# Design review: a helical minibinder against a bacterial RNA phosphodiesterase

The target is RNA 2',3'-cyclic phosphodiesterase from Halobacillus, or possibly one domain of it. Enzymes of this family act on RNA ends that carry a cyclic phosphate.

Target sequence: MGDHHYFIGIPLSNAMRDEFTALQQLLKQDMSYKNWTHPEDFHITVKFLGACANPVLETIKQQLMGYLWPQPFELSLGPADTFGKHEHPRVFHISVESSSALMMIHEGVEQICEQTGFVREKRKFSPHVTLAKKWIDGLSPLAAEEVDSRFMRRYLMDIDRFCLYRVHPQQSPKYEVVYEVRLPRGGGVGGTVN

The binder is a 79-residue minibinder. Helices 2 and 3 and the loops beside them supply the residues discussed below.

Starting binder sequence: MSKKLSREELIELLEERIEIRLDQFLKKVKSESIIAFAIRLYEYYAKELKSGGDPKEVIKEFEAYIDFYMDDFEEDPNE

This is the structural model for those sequences.
């Protein structure tokens, strides 16, 4: 019996899902990839946990609930970018701003997971949203002499939560939200008690 | 095409396949947390192959997980 697999990530708004789905359709005119991210699976990964036993998972949830998170914030996404070879990149993604609030979420998650026994990630956090991976055929529209402006577009998205996801690797869509952390709304100093 | 491999021959072939995929993963990913995790993933599915799991389902699930993790952690070669 194997434990289920999990990660912590930030879901996209419906508006961003629609925008990035449209961008996938545009990309499909030029490229073929083995894996196209299902629109319900779009996310920004904060930390992979991998296999977690239920007691470990419950400890993580309790620690997430008790942690002091930043207030909701606005995040910049875009432009489109790639990993791998310039003309036939392995991964096509949307770049994501490393804002101070996002970095605070990343650090808090790393602290909580480390205290629960997970290895702290030492490499620089590089947030992004994957649209497609495992190149098959075609040439990147980002390698063209004139790049379609839709790939250069930037977006603003309000962030008010992040999620613990279970991975169902043989399904599509494959990520199930199993716990949600809502960022605290700004109460003024000296807010109402009770 | 009909394949006439014995179960033992199929298991050996698939063990080689998951070892190759793990090696490819380890050449591209530098995150210590993800590397340790990928090794545990390999160990689990290698045991599942030998303990009577359906070989086709075992390899499919292993590759789905390894592809999922490769997605977020392959370094840009220009870094």
């Amino acid at each position: 019996m194997g434990d289920h697999h999990y990660f912590i990530g930030i879901p996209l708004s419906n508006a961003m899902r629609d925008e990035f789905t449209a961008l996938q359709q545009l990309l499909k005119q030029d490229m073929s990839y083995k894996n196209w991210t299902h629109p319900e699976d779009f996310h920004i990964t904060v930390k992979f946990l991998g296999a977690c036993a239920n007691p470990v998972l419950e400890t993580i949830k309790q620690q997430l609930m008790g942690y002091l998170w930043p207030q909701p914030f606005e995040l910049s996404l875009g432009p489109a970018d790639t990993f791998g070879k310039h003309e036939h990149p392995r991964v096509f993604h949307i770049s994501v701003e490393s804002s101070s609030a996002l970095m605070m979420i990343h650090e808090g998650v790393e602290q909580i997971c480390e205290q629960t026994g997970f290895v702290r990630e030492k490499r620089k956090f590089s947030p992004h949203v994957t649209l497609a991976k495992k190149w098959i055929d075609g040439l990147s529209p980002l390698a063209a002499e004139e790049v379609d402006s839709r790939f250069m577009r930037r977006y603003l998205m309000d962030i008010d939560r992040f999620c613990l996801y279970r991975v169902h690797p043989q399904q599509s869509p494959k990520y199930e939200v199993v716990y949600e952390v809502r960022l605290p709304r700004g109460g003024g100093v000296g807010g109402t008690v009770n | 095409m009909s394949k006439k491999l014995s179960r033992e021959e199929l298991i050996e072939l698939l063990e080689e396949r998951i070892e190759i995929r793990l090696d490819q993963f380890l050449k591209k990913v530098k995150s210590e947390s993800i590397i340790a995790f990928a090794i545990r993933l390999y160990e689990y599915y290698a045991k599942e192959l030998k303990s009577g799991g359906d070989p086709k389902e075992v390899i499919k699930e292993f590759e789905a997980y390894i592809d999922f993790y490769m997605d977020d952690f392959e370094e840009d070669p220009n870094e």

The site combines exposed strands with neighbouring loops. Its greasy patches include Phe48, Leu49, Val119 and Val167, and the chain start, Met1 to Asp3, lies close to His5. Around these sit many basic residues: Lys34, Lys47, Arg123, Lys133, Lys134 and Lys174. A binder here has to cover the greasy surface and also answer the positive charge.

Structures and binding changes alike come from a computational model that scores predicted interfaces; nothing here is measured. The starting design has no reliable predicted placement on the target, so its own contacts cannot be described. Each trial is compared with the parent, the best design so far.

## Trial 1: Y65M, D67E, Y69E and E74L

All four mutations lie on helix 3 of the starting design. They replace two tyrosines, lengthen one acid and exchange another acid for leucine.

With Y65M, D67E, Y69E and E74L together, the predicted affinity of the binder for the target rises, and this design becomes the parent. A confident placement now appears. Met65 rests against His5, Val167 and Pro169, Glu67 forms salt bridges with Lys34 and Lys134, Glu69 hydrogen-bonds to Tyr175, and Leu74 lies on Arg90. Acids facing lysines plausibly help, but the four changes cannot be separated.

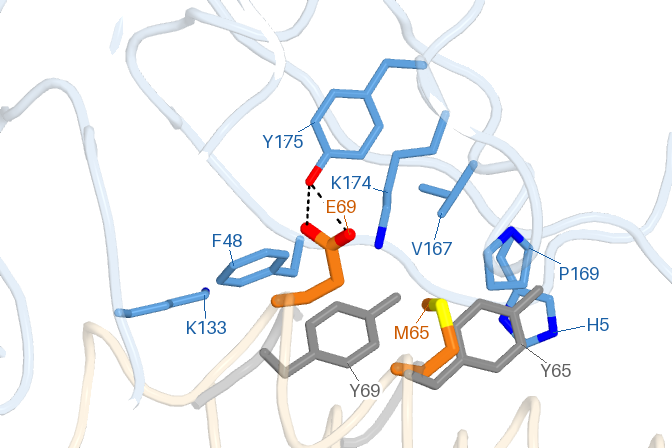
Y69E and Y65M in close-up, with the old side chains gray, the new ones orange and target residues blue, including His5, Phe48, Val167 and Tyr175. Throughout, dashed lines are the polar contacts of just the one model drawn; some don't hold up in repeat predictions, and the text doesn't count them.

## Trial 2: D72N

In the parent, Asp72 on helix 3 forms a salt bridge with target Lys133 and hydrogen-bonds to His128 and Thr130. D72N keeps the size of the side chain but removes its charge.

When introduced into this binder, D72N is predicted to impair binding to the target severely, so the parent stands. No reliable placement remains, and Asn72 has no contacts to report. The likely reason is the lost negative charge opposite Lys133.

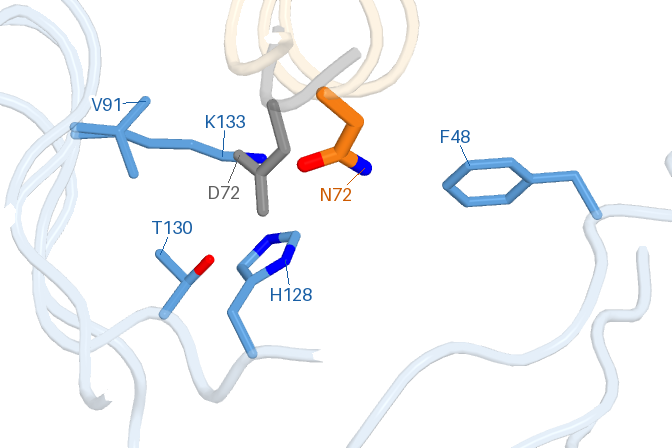
D72N laid onto the earlier design's pose, with target residues His128, Thr130 and Lys133 among those drawn.

## Trial 3: E48Q, M65Q, E67M and P77Q

Glu48, on helix 2, only grazes Gly2. On helix 3, Met65 covers His5, Val167 and Pro169, while Glu67 pairs with Lys34 and Lys134. Pro77, in the end loop, touches Phe83 and shares a backbone-to-backbone hydrogen bond with Gly84.

Annotation for E48Q, M65Q, E67M and P77Q: probably a far worse binder, by prediction, and the parent is kept. The model again finds no dependable placement. The set puts a polar side chain on a greasy patch and removes an acid from between two lysines. Either could hurt, and the trial does not say which does.

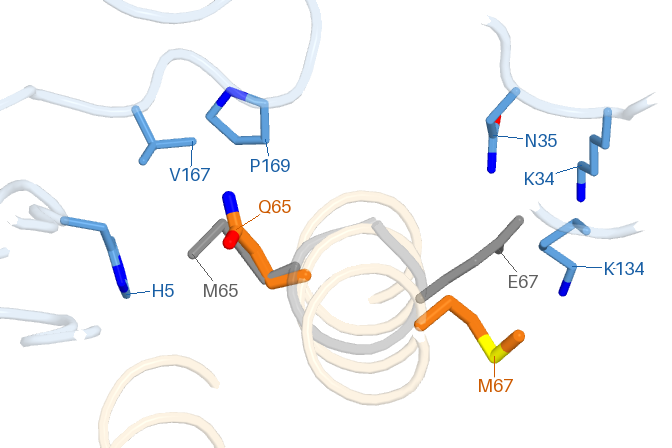
M65Q and E67M laid onto the earlier design's pose, near target residues His5, Lys34, Lys134 and Val167.

## Trial 4: F37M

Phe37 on helix 2 lies against target Phe48, Leu49 and Gly50. F37M swaps the aromatic ring for a flexible, unbranched side chain.

Here's my read on F37M: probably a gain in predicted affinity, and the mutation is carried forward. Met37 keeps Phe48 and Gly50 but loses Leu49. Elsewhere, Glu69 gains contact with Val167 and Asp72 loses its hydrogen bond to His128. The local contacts do not explain the gain; methionine's flexibility may suit this surface better than a rigid ring.

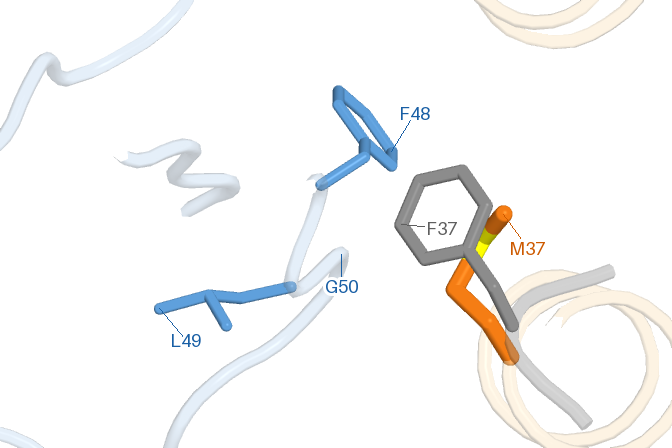
F37M beside target residues Phe48, Leu49 and Gly50.

## Trial 5: Y44H

Tyr44 on helix 2 touches Asp3, His5 and Ala51, and its side chain hydrogen-bonds to the backbone of Asp3. Y44H installs a smaller ring.

With Y44H, the predicted affinity of the binder for the target falls, and the parent is unchanged. His44 still meets Asp3 and His5 but loses Ala51 and the hydrogen bond. Glu67 also loses its packing against Lys134. The missing polar contact with Asp3 is a reasonable suspect.

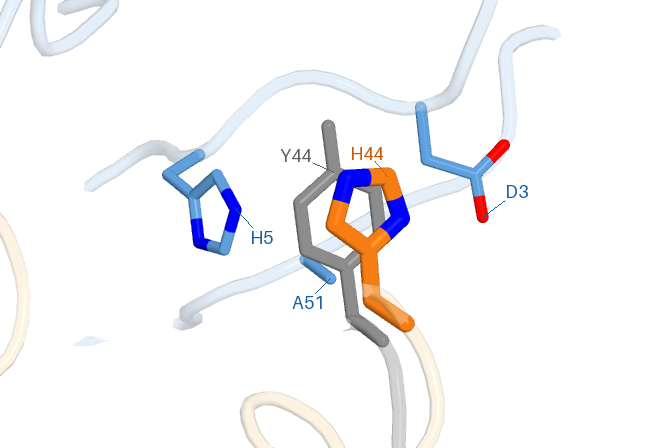
Y44H beside target residues Asp3, His5 and Ala51.

## Trial 6: L41F, E67D, E69I and E79I

Leu41 on helix 2 lies against His5. On helix 3, Glu67 bridges Lys34 and Lys134, while Glu69 pairs with Lys174 and hydrogen-bonds to Tyr175. Glu79, at the chain end, only brushes Gly84.

When introduced into this binder, L41F, E67D, E69I and E79I together are predicted to impair binding to the target severely, so the parent stays. The confident placement is gone. E67D shortens an acid and E69I deletes one, so weaker pairing with the lysines may contribute, though the blame cannot be divided.

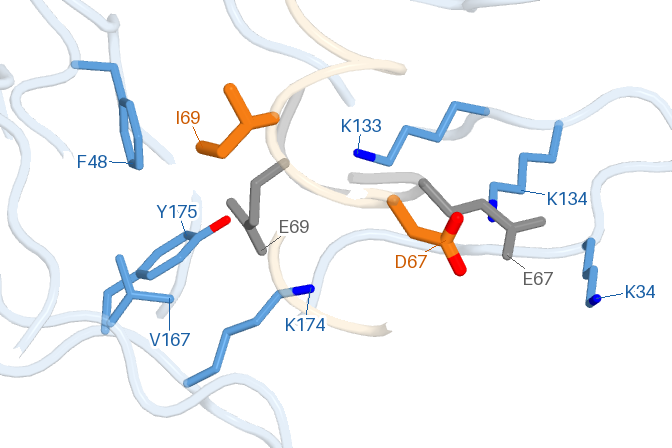
E69I and E67D, with target residues Lys34, Lys134, Lys174 and Tyr175 among those drawn.

## Trial 7: P77L

Pro77 lies in the loop after helix 3 and makes only slight contact with target Ser126. P77L replaces its rigid ring with a freer greasy side chain.

Annotation for P77L: probably a far worse binder, by prediction, and it is not carried forward. No reliable placement survives. So slight a contact does not explain so large a drop; losing proline's stiffness in the loop is one possibility.

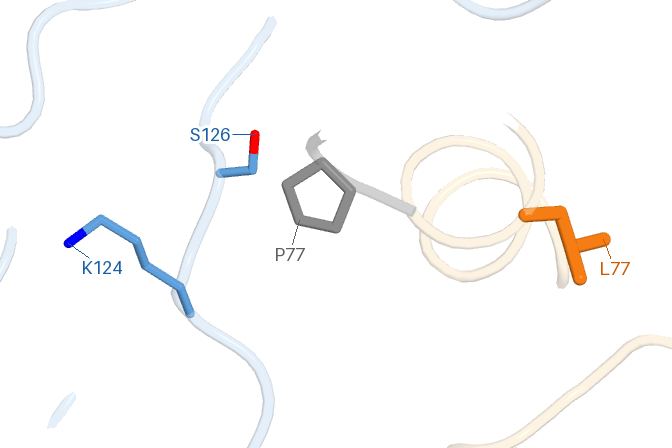
P77L laid onto the earlier design's pose, near target residues Lys124 and Ser126.

## Trial 8: F68M

Phe68 on helix 3 lies against Asn35, and its backbone hydrogen-bonds to Lys133. F68M removes the aromatic ring.

Here's my read on F68M: probably a loss in predicted affinity, leaving the parent in place. Met68 shifts to Val167 and Lys174. Asp71 gains a salt bridge with Lys134 and Asp76 one with Arg123, while Glu69 loses its packing on Tyr175 and Phe73 its contacts with Thr45 and Arg123. The new salt bridges evidently do not compensate, perhaps because the broad ring fills its place better.

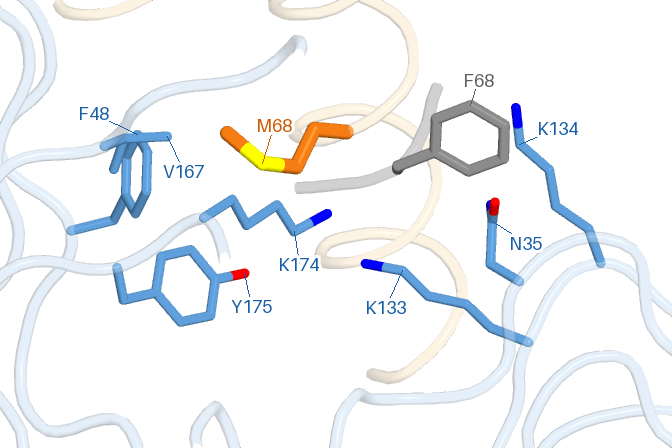
F68M, with target residues Asn35, Lys133, Val167 and Lys174 among those drawn.

## Trial 9: Y44N

The parent still has Tyr44, which touches Asp3, His5 and Ala51 and hydrogen-bonds to the backbone of Asp3. Y44N puts a small, uncharged polar side chain there.

With Y44N, the predicted affinity of the binder for the target rises, and the mutation joins the parent. Asn44 keeps the hydrogen bond to Asp3's backbone and touches Gly2, Asp3 and Ala51. Asp71 gains a salt bridge with Lys134, though Tyr45 loses its hydrogen bond to His5. A compact polar group seems to hold the key contact with less bulk.

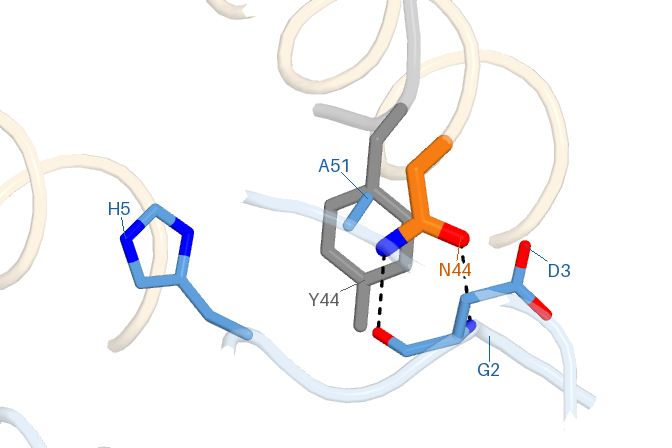
Y44N beside target residues Gly2, Asp3, His5 and Ala51.

## Trial 10: V29T

Val29 sits in a loop with no steady contact to the target. V29T makes it polar at nearly the same size.

When introduced into this binder, V29T is predicted to have no real effect on binding to the target, and the parent is kept. Thr29 also makes no steady contact, which fits a position outside the interface.

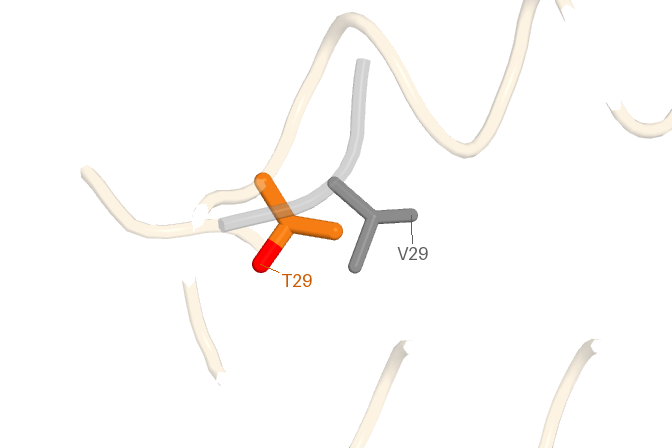
V29T, with no target residue close enough to be drawn.

## Trial 11: M37Y

Met37, carried since F37M, lies against Phe48, Leu49 and Gly50. M37Y returns an aromatic ring to this helix 2 position, now with a hydroxyl.

Annotation for M37Y: probably a worse binder, by prediction, and Met37 stays. Tyr37 touches the same three residues, and Asn44 even gains a hydrogen bond to His5, while Glu69 loses Val167. The contacts do not account for the drop, but a rigid ring again fares worse than methionine.

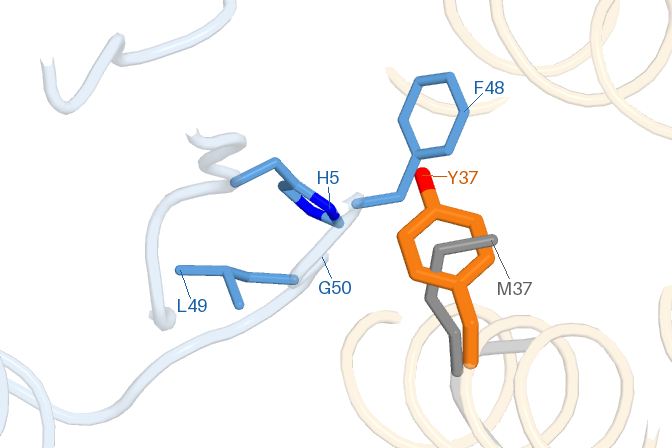
M37Y beside target residues His5, Phe48, Leu49 and Gly50.

## Trial 12: E48Y, E69K, F73T and E75Y

Glu48 grazes Gly2, and Glu69 pairs with Lys174 and hydrogen-bonds to Tyr175. Phe73, also on helix 3, lies on Phe48, and Glu75 in the following loop touches Val91.

Here's my read on E48Y, E69K, F73T and E75Y: probably a large loss in predicted affinity, so the parent holds. Tyr48 gains Met1, and Thr73 gains a backbone hydrogen bond to Arg123, but Lys69 keeps only Phe48. Reversing the charge beside Lys174 is a likely contributor, though not an isolated one.

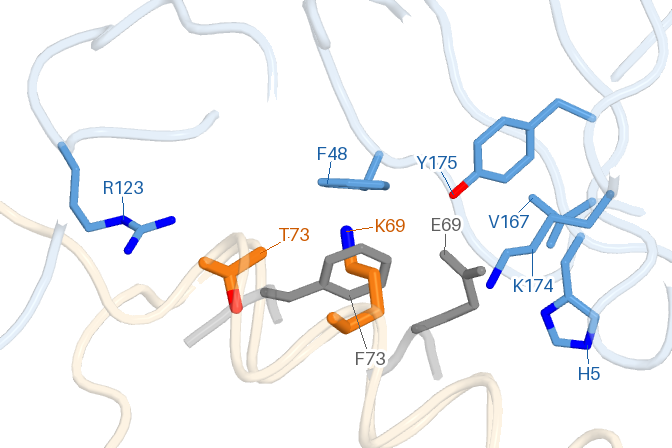
E69K and F73T, with target residues Phe48, Arg123, Lys174 and Tyr175 among those drawn.

## Trial 13: S33A

Ser33 on helix 2 touches Val119 and Glu121. Its side chain hydrogen-bonds to Lys47 and to the backbone of Val119. S33A removes the hydroxyl.

With S33A, the predicted affinity of the binder for the target rises sharply, and the mutation is carried forward. Ala33 keeps Val119 and Glu121 but gives up both hydrogen bonds. Asn44 gains one to His5, Glu67 one to Asn35, and Phe68's backbone one to Lys174. Perhaps a small nonpolar group simply suits the spot beside Val119; the contacts alone do not settle it.

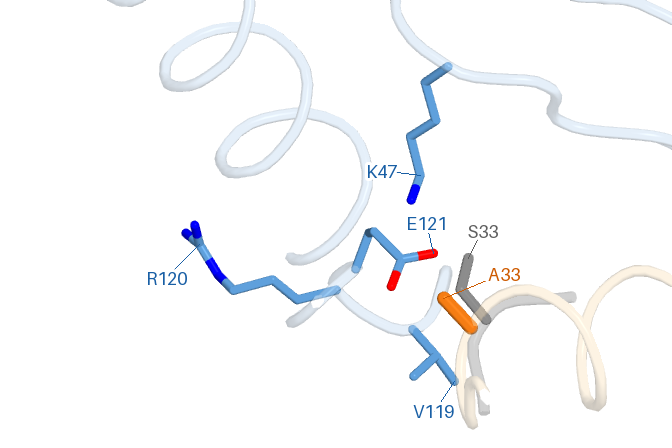
S33A beside target residues Lys47, Val119, Arg120 and Glu121.

## Trial 14: N44H

Asn44 now touches Gly2, Asp3 and Ala51 and hydrogen-bonds to both Asp3's backbone and His5. N44H brings in the larger ring.

When introduced into this binder, N44H is predicted to impair binding to the target severely, and Asn44 is retained. His44 keeps the neighbours and the hydrogen bond to His5 but loses the one to Asp3. Glu67 also loses its salt bridge with Lys134. As with Y44H, the missing Asp3 contact is a plausible cause.

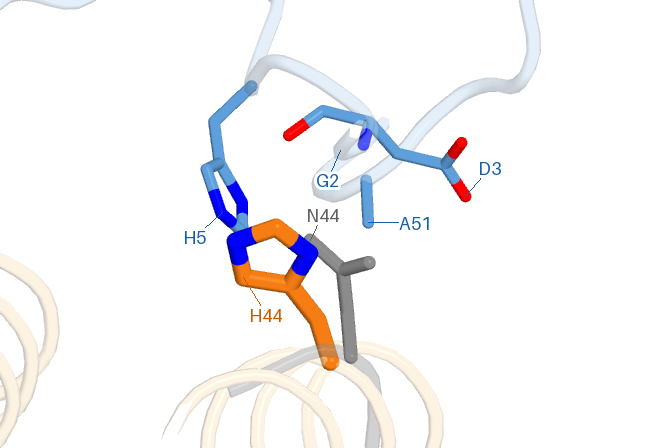
N44H beside target residues Gly2, Asp3, His5 and Ala51.

## Trial 15: N78E

Asn78, near the chain end, has no steady contact with the target. N78E adds a negative charge.

Annotation for N78E: probably a neutral change, by prediction, and the parent is unchanged. Glu78 finds no steady partner either, so the added charge appears to have nothing to act on.

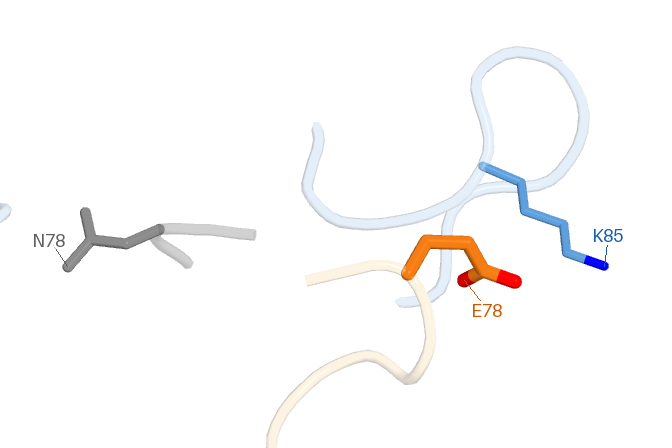
N78E, with the old binder laid onto the new pose and target residue Lys85 drawn.

## Trial 16: S31D, M37R, L41M and P77V

Ser31, in the loop before helix 2, hydrogen-bonds to Glu121 and touches Arg123. Met37 lies on Phe48 and Gly50, and Leu41 on His5 and Phe48. Pro77 has no steady contact.

Here's my read on S31D, M37R, L41M and P77V: probably a large loss in predicted affinity, so the parent remains. Asp31 gains a salt bridge with Arg123 but sits near the like-charged Glu121. Arg37 reaches Phe48 and Leu49, Met41 only skims His5, and Glu67 loses its hydrogen bond to Asn35. Weaker greasy cover over Phe48 may matter, but the mutations are not separated.

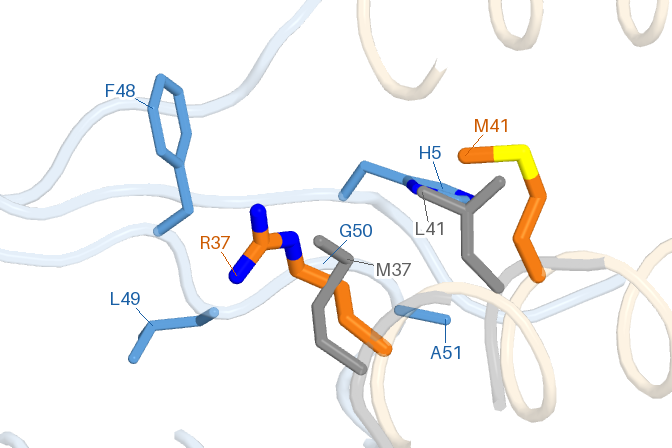
M37R and L41M beside target residues His5, Phe48, Leu49, Gly50 and Ala51.

## The best design

The best design is the parent that carries Y65M, D67E, Y69E, E74L, F37M, Y44N and S33A. Its predicted affinity is far better than the starting design's, and its modelled interface is confident.

Final binder sequence: MSKKLSREELIELLEERIEIRLDQFLKKVKSEAIIAMAIRLYENYAKELKSGGDPKEVIKEFEAMIEFEMDDFLEDPNE

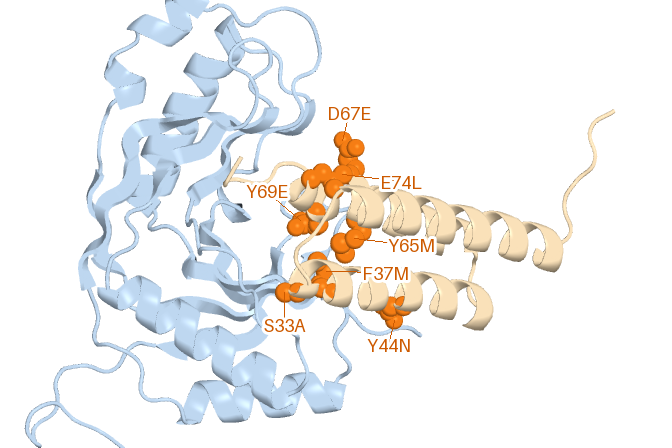
The whole final complex, with the target pale blue, the binder pale orange and the side chains that differ from the start shown as orange spheres.

## What this target wants from a binder

The predictions favor a helix 3 that sets acids against the target's lysines. Asp72 has the clearest support, since removing its charge alone is heavily penalised. Glu67 and Glu69 face Lys34, Lys134 and Lys174, and every replacement tried there coincides with a large loss, though always alongside other mutations. Between these acids, Phe68 is best left aromatic, and a greasy residue such as Met65 looks suitable against His5, Val167 and Pro169, with less certainty.

On helix 2, the predictions favor small or flexible side chains. Position 33 prefers alanine to serine beside Val119. Position 37 prefers methionine to either aromatic ring tried over Phe48. Position 44 wants asparagine, which reaches the backbone of Asp3; histidine loses that contact and fares worse in both backgrounds. Leu41 is prudent to keep over His5 and Phe48, although its replacements were never tested alone.

Pro77 deserves protection despite its slight contact. Positions 29 and 78 tolerate the changes tried and offer little leverage. The main things to avoid are neutralised or reversed acids near the lysines, added bulk at position 44, and the assumption that more contacts mean tighter predicted binding: S33A gives up two hydrogen bonds and still brings a large predicted gain.